Reading mutations in a nanobody against an ABM domain-containing protein

The target is an ABM domain-containing protein, and the sequence used here may be just one domain of it: MITEVVQVDIKPGQEKDFEQAVEMAQSIFKRSKGWKSLEIHRSIEKPSRYRLFIKWETLESHTVDFREGPNFTEWRALVGPYFAAPPEVEHMTAIGKF

Its site spans helices, a loop and a strand, and offers both charged and hydrophobic side chains.

The binder is a nanobody with three binding loops, CDR1, CDR2 and CDR3, and it starts from this sequence: EVQLLESGGGLVQPGGSLRLSCAASGFDFKLFAMSWVRQAPGKGPEWVSGITARGNIIYYADSVQGRFTISRDNSKNTLYLQMNSLRAEDTAVYYCARDLGDPLPGLPVSLSIDSRGQGTLVTVSS

Backbone model:
């Protein structure tokens, strides 16, 4: 299981609309092969900045199956208009839980 | 560590053609989408084209649509850009990059794309 970590900067004043769009997108992720969970966090110091923590069964579940399927297109259409800059993406493995 | 080595650049006249190559190592190339990005002198980086991991979906910037063709060979860990009908405004250093994000038309290239090589210079002049 891997964690996709996404940092997004949202157009100022569109934060609430973006949050609602992510809520609407949960059905897209629930249909996505290998998806496990999604958490969205809003920065306290930078209120237009968010981080998404998306758990996937495998790296390929995100980088191949999701990225190349219709669910990616739907996700992009829902949230893309709110982005002030391209998202920053990194894949991580858990090394501990304390 | 990720290594990307671009090649195939050079000096060409307007209307000419070049084929760029990018040799990838240090990661499982077939699992990642890839992009070409270019940077003209004194300008910021510009996304040019992208291709999905299996090569089934391809994207082009409007400025190169119909003139450039992106492709990949996963058995050779190599990304290609065929550039036809070259124009002076195509003059730039061309980089290949592992595409972890969503290139959107009109958005700046993400600075988190730190998996790019030295680039290959394409000069289009008469």

All structures and binding outcomes here come from a model, and none has been measured. Residues are numbered sequentially along each chain, without an antibody numbering scheme. Each variant is made from, and compared with, the working design, meaning the best nanobody so far.

Problem: What does Leu31→His in CDR1 do?

Solution: It brings a predicted loss. Leu31 rests against target Glu60 and has a backbone hydrogen bond with target Thr63, whereas the histidine variant cannot be placed with confidence. A polar ring may fit here less well than a flexible hydrocarbon chain. Leucine stays.

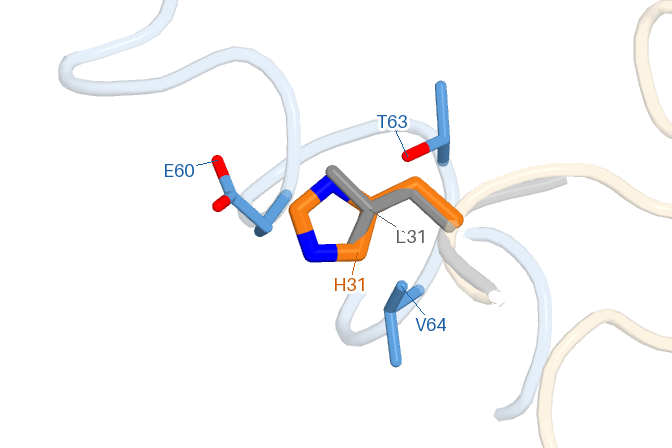
Leu31→His is laid onto the earlier pose, with the old side chain gray, the new one orange, and target Glu60, Thr63 and Val64 blue. Here and below, any dashes link polar atoms that lie close in one sampled model; the discussion ignores those that don't recur across predictions.

Problem: How does the design respond to Arg54→Tyr in CDR2 with Leu100→Phe in CDR3?

Solution: Predicted binding is about the same, and neither is kept. Position 54 retains its contact with target Val64 and its backbone hydrogen bond with target Glu68, but loses the salt bridge to that glutamate. Phe100 reaches target His91 as well as Val89. The added packing may offset the lost charge pair.

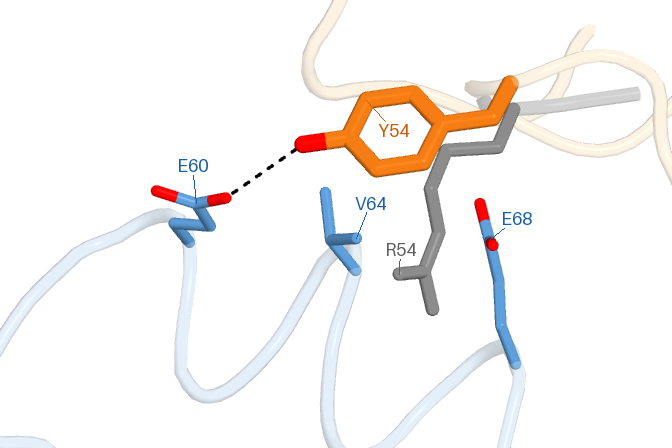
Arg54→Tyr is shown with target Glu60, Val64 and Glu68.

Problem: What follows from Leu104→Phe and Val109→Leu, both in CDR3?

Solution: The variant is inferior by the score and is dropped. Beforehand, Leu104 lies against target Arg76 and Val109 grazes target Pro86; afterwards, no reliable pose emerges. Both side chains grow, so crowding is plausible, though either could be responsible.

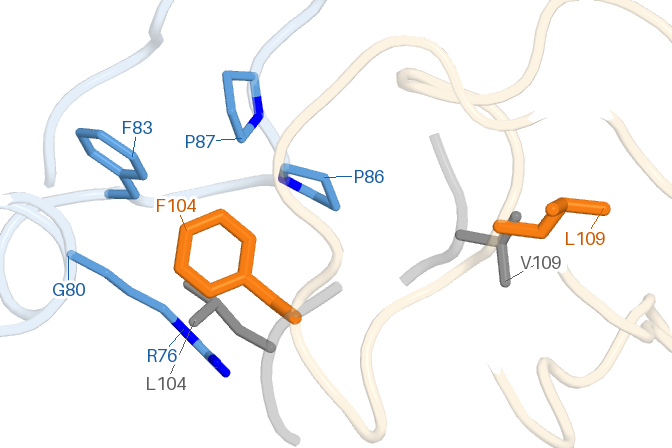
Leu104→Phe and Val109→Leu appear with target Arg76, Phe83 and Pro86.

Problem: Where does Ile113→Pro in CDR3 rank?

Solution: It gives a large predicted gain and becomes the working design. Neither side chain holds a lasting contact with the target. Elsewhere, binder Leu107 picks up target Ala84, while binder Ile57 and Asp102 let go of target Glu68 and Phe72, respectively. These shifts do not explain the gain. Proline restricts the backbone and may favor a useful loop shape.

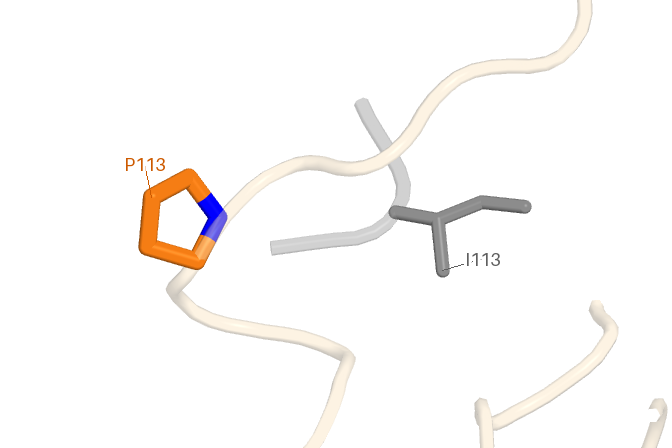
Ile113→Pro is shown with the old binder laid onto the new pose and no target residue near enough to draw.

Problem: What happens with Leu31→Lys in CDR1 and Thr52→Asn in CDR2?

Solution: Predicted binding is far weaker, and the pair is discarded. In the working design, Leu31 nestles among target Leu59, Glu60 and Val64, and Thr52 touches target Glu68. The variant's placement is uncertain. A charge may be unwelcome in the partly hydrophobic patch around position 31, consistent with the histidine result, but Asn52 could also contribute.

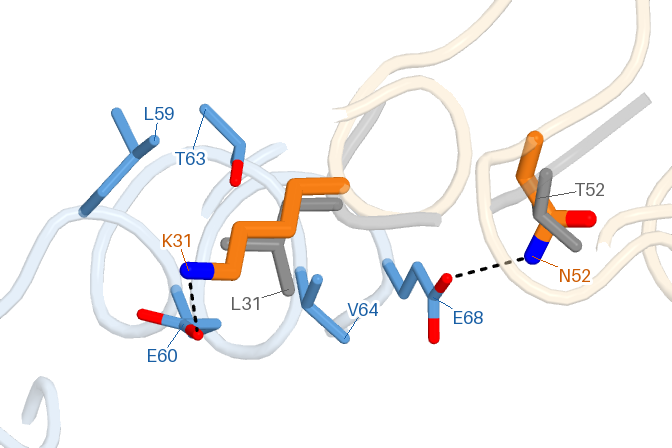
Leu31→Lys and Thr52→Asn are drawn with target Leu59, Glu60, Val64 and Glu68.

Problem: How do Ala53→Arg in CDR2 and Leu107→Phe in CDR3 fare together?

Solution: They produce a large predicted loss and are left behind. Ala53 has a backbone hydrogen bond with target Glu68, and Leu107 lies along the target loop at Phe83, Ala84 and Ala85. With both enlarged, the model settles on no convincing arrangement. Either spot may lack room.

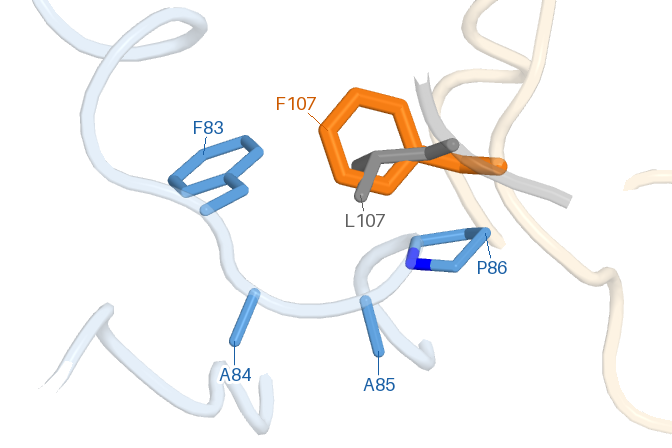
Leu107→Phe is shown beside target Phe83, Ala84, Ala85 and Pro86.

Problem: What is the effect of Phe32→Leu in CDR1 with Asp102→Val in CDR3?

Solution: This variant is far inferior by the score and is not kept. Leu32 still touches target Thr63 but misses target Leu59, which the phenylalanine reaches. Asp102 has a salt bridge with target Arg67 and a backbone hydrogen bond with target Arg76; valine trades these for packing against target Phe72, Arg76 and Pro87. New backbone hydrogen bonds link binder Asp99 and Gly101 to target Arg67, apparently without compensating. The cost could lie in the lost ring, the lost charge or both.

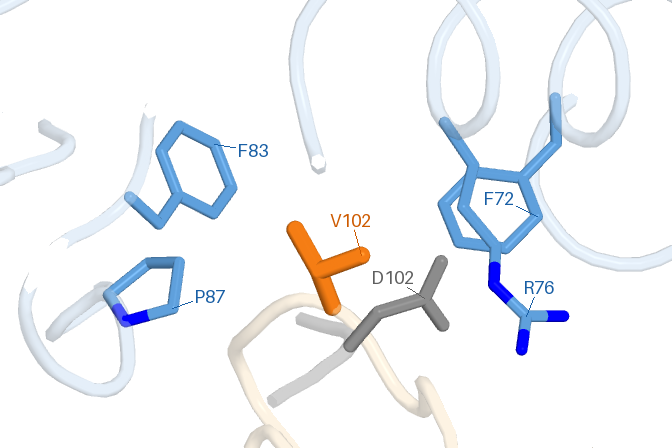
Asp102→Val appears with target Phe72, Arg76, Phe83 and Pro87, the old binder laid onto the new pose.

Problem: What does Ala53→Lys in CDR2 do alone?

Solution: Predicted binding is much weaker, so alanine stays. The pose in which position 53 shares a backbone hydrogen bond with target Glu68 gives way to an uncertain one. Lysine might seem suited to the nearby target acids, but such a close backbone approach probably leaves no space for a long side chain.

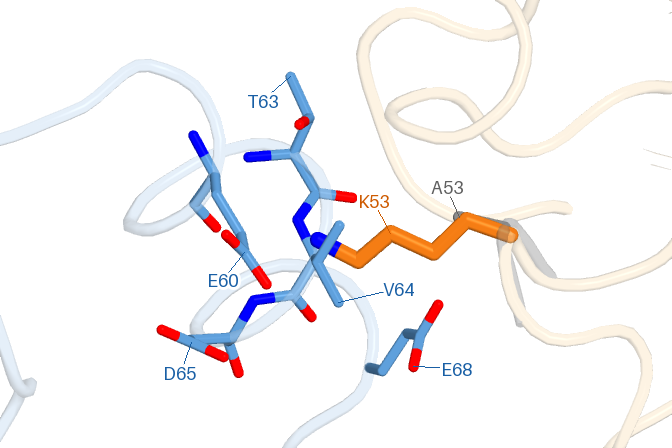
Ala53→Lys is laid onto the earlier pose near target Glu60, Val64, Asp65 and Glu68.

Problem: How does Gly55→Ser in CDR2 compare?

Solution: It is superior by the score and joins the working design. Position 55 makes no persistent target contact in either form, but binder Ile57 regains its contact with target Glu68. Serine is less flexible than glycine and may steady CDR2.

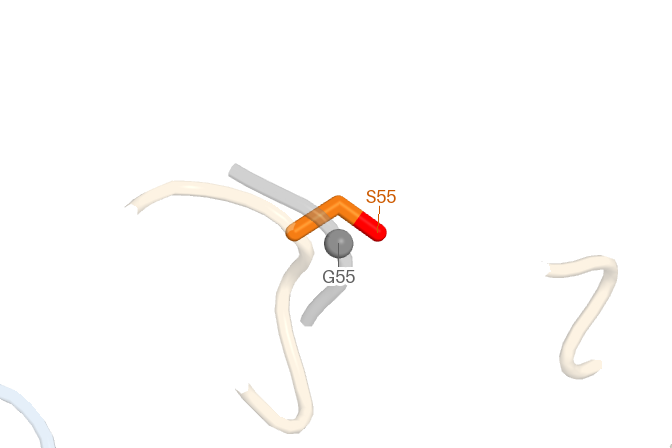
Gly55→Ser is shown with no target residue in drawing range.

Problem: What comes of Ser112→Asn in CDR3?

Solution: The prediction is essentially unchanged, and serine remains. Neither residue engages the target consistently, which may be why exchanging small polar side chains matters little.

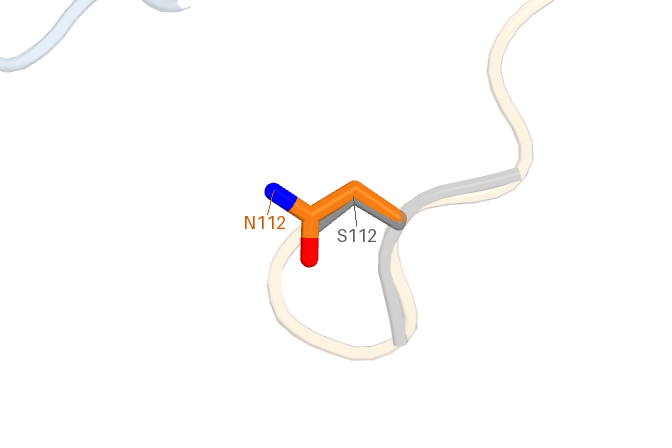
Ser112→Asn appears with no target residue close enough to include.

Problem: How does Asp99→Gln in CDR3 affect the design?

Solution: The result is a predicted loss, so aspartate is retained. Asp99 forms a salt bridge with target Arg67, while neutral glutamine finds no stable partner. Binder Asp102 also loses its backbone hydrogen bond with target Arg76, and binder Leu107 slips off target Phe83. The charge pair likely helps hold CDR3 in place.

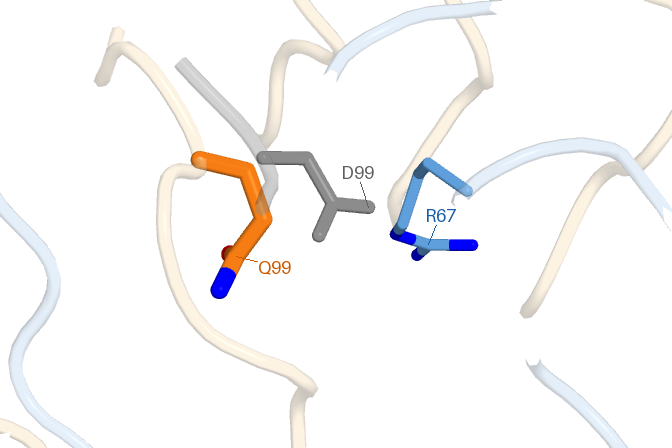
Asp99→Gln is shown with target Arg67.

Problem: What do Thr52→Arg and Tyr59→Phe, both in CDR2, change?

Solution: The variant is about level by the score and is not adopted. Arg52 keeps threonine's contact with target Glu68 and adds a hydrogen bond to its backbone. However, binder Arg54 moves its salt bridge from target Glu68 to Glu60, and binder Ile57 loses Glu68. Binder Phe59 lacks the tyrosine's faint contact with target Arg67. The contacts seem to be redistributed without net benefit.

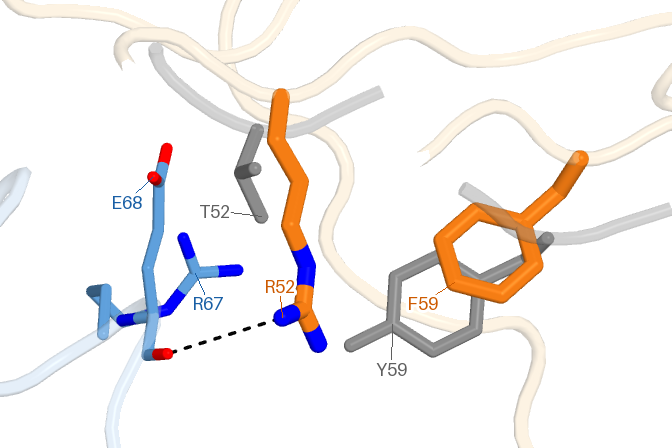
Thr52→Arg and Tyr59→Phe are drawn with target Arg67 and Glu68.

Problem: Where does Asp28→Pro in CDR1 with Asp102→Tyr in CDR3 stand?

Solution: Predicted binding is stronger, and both mutations are carried forward. Pro28 brushes target Leu59, where aspartate has no regular contact. Tyr102 replaces the salt bridge to target Arg67 with packing against Arg67 and Phe72, keeping the backbone hydrogen bond with target Arg76. Binder Phe32 gains target His91, and binder Leu104 shifts from target Phe83 to Gly80. A stiffer CDR1, the tyrosine's broad ring or both could account for the gain.

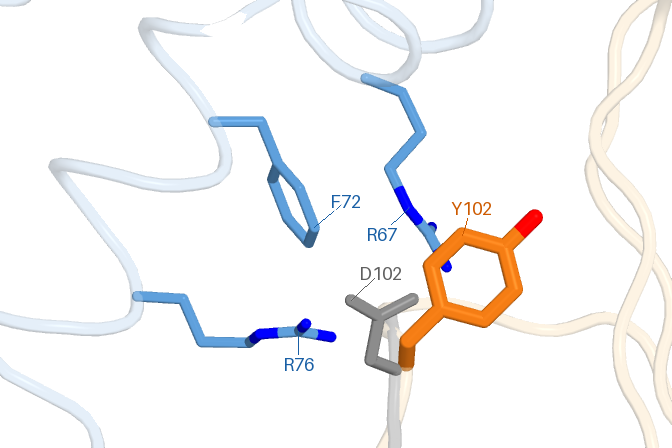
Asp102→Tyr is shown among target Arg67, Phe72 and Arg76.

Problem: What results from Ala53→Lys in CDR2 combined with Gly101→Tyr in CDR3?

Solution: There is a large predicted loss, and the working design stands. Ala53 has its backbone bond with target Glu68, and Gly101 skims target Arg67, Phe72 and Arg76, but the variant has no dependable pose. Lys53 causes a large loss alone, so this says little about Tyr101.

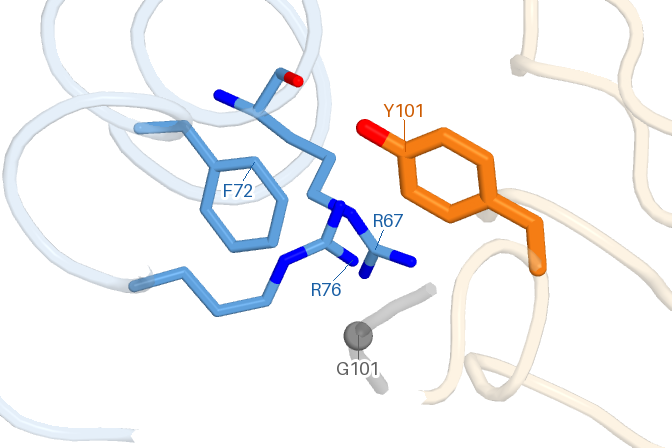
Gly101→Tyr is laid onto the earlier pose beside target Arg67, Phe72 and Arg76.

Problem: How do Gly101→Leu and Tyr102→Asp in CDR3 perform?

Solution: The pair is superior by the score and enters the working design. Leu101 has no consistent target contact, where glycine has only faint ones. The restored Asp102 gives up tyrosine's packing and backbone bond for a salt bridge, this time with target Arg76. Binder Leu104 returns to target Phe83, while binder Pro108 leaves target Ala85 and Pro86. Leucine may reshape the loop to suit the aspartate, though neither mutation is tested alone.

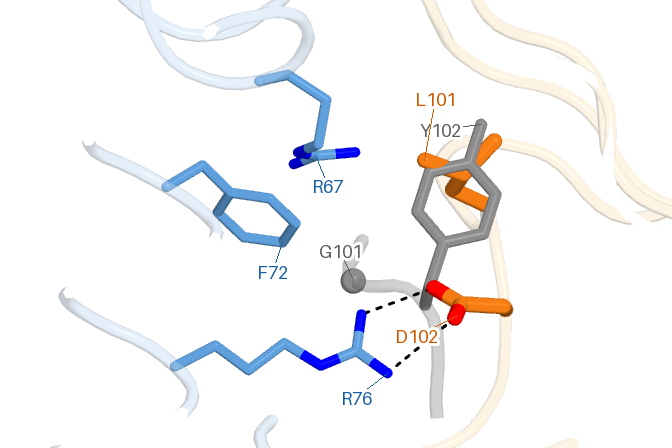
Gly101→Leu and Tyr102→Asp appear with target Arg67, Phe72 and Arg76.

Problem: What does Ala33→Pro in CDR1 bring?

Solution: Predicted binding stays about level, and alanine is kept. Proline sits against target Arg67, which alanine only just reaches, but the closer contact yields no evident advantage.

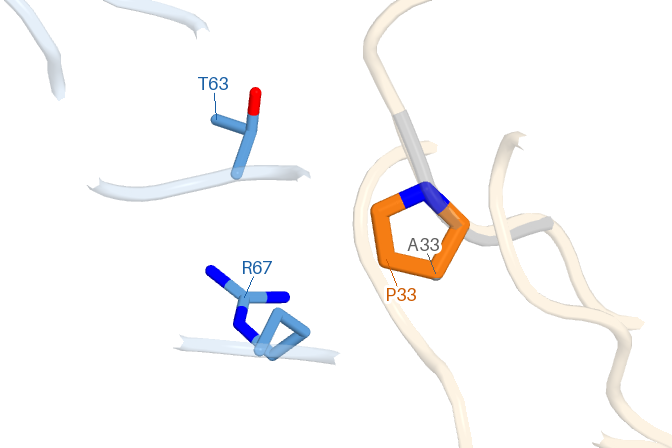
Ala33→Pro is shown with target Thr63 and Arg67.

Problem: What about Ala33→Tyr at the same position?

Solution: Predicted binding is far weaker, and alanine again stays. Tyr33 presses against target Arg67, as does binder Leu101, and binder Asp99 loses its salt bridge to that arginine. Since proline touches Arg67 harmlessly, the likely trouble is that the bulky ring disrupts the charge pair.

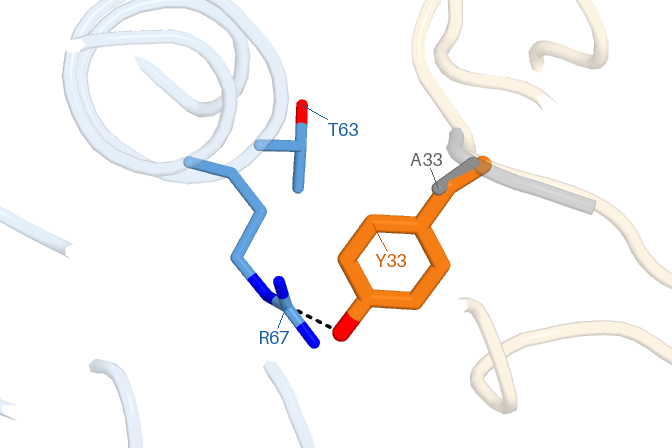
Ala33→Tyr is drawn with target Thr63 and Arg67.

The best design overall carries Asp28→Pro, Gly55→Ser, Gly101→Leu and Ile113→Pro. It is far superior to the start by the score, and its interface is confidently predicted. Its sequence is: EVQLLESGGGLVQPGGSLRLSCAASGFPFKLFAMSWVRQAPGKGPEWVSGITARSNIIYYADSVQGRFTISRDNSKNTLYLQMNSLRAEDTAVYYCARDLLDPLPGLPVSLSPDSRGQGTLVTVSS

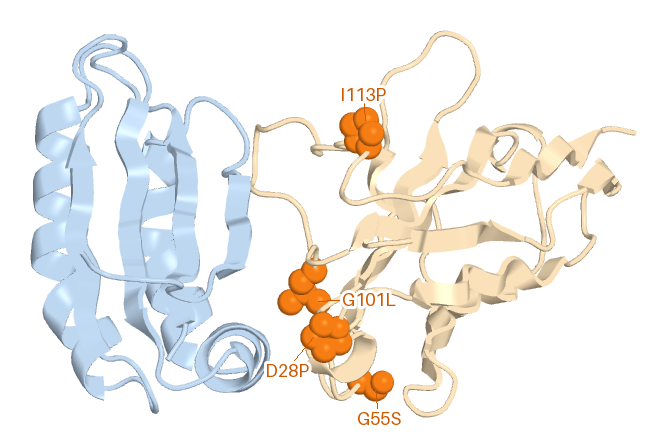
The final complex has the target in pale blue and the binder in pale orange, with side chains that differ from the start as orange spheres.

Against this target, the predictions favor hydrophobic contacts combined with well-placed charge pairs. In CDR1, aliphatic Leu31 and aromatic Phe32 together cover target Leu59, Glu60, Thr63, Val64 and His91. In CDR2, Thr52, a small Ala53, a positive Arg54 and Ile57 gather around target Glu68, although variants altering 52 or 54 can hold level. In CDR3, acidic Asp99 and Asp102 pair with target Arg67 and Arg76, respectively, with tyrosine also workable at 102. Binder Pro103 adds a backbone hydrogen bond with target Arg76, while binder Leu104, Leu107 and Ser110 cover the target loop from Phe83 to Pro86.

The predictions also favor Pro113 and Ser55 in the binder, probably through loop shape, since neither holds a direct contact. They disfavor histidine at binder position 31, lysine at 53, tyrosine at 33 and glutamine in place of the acid at 99. Lysine at 31, arginine at 53, leucine at 32, valine at 102 and phenylalanine at 104 or 107 also call for caution, though that evidence comes only from paired mutations.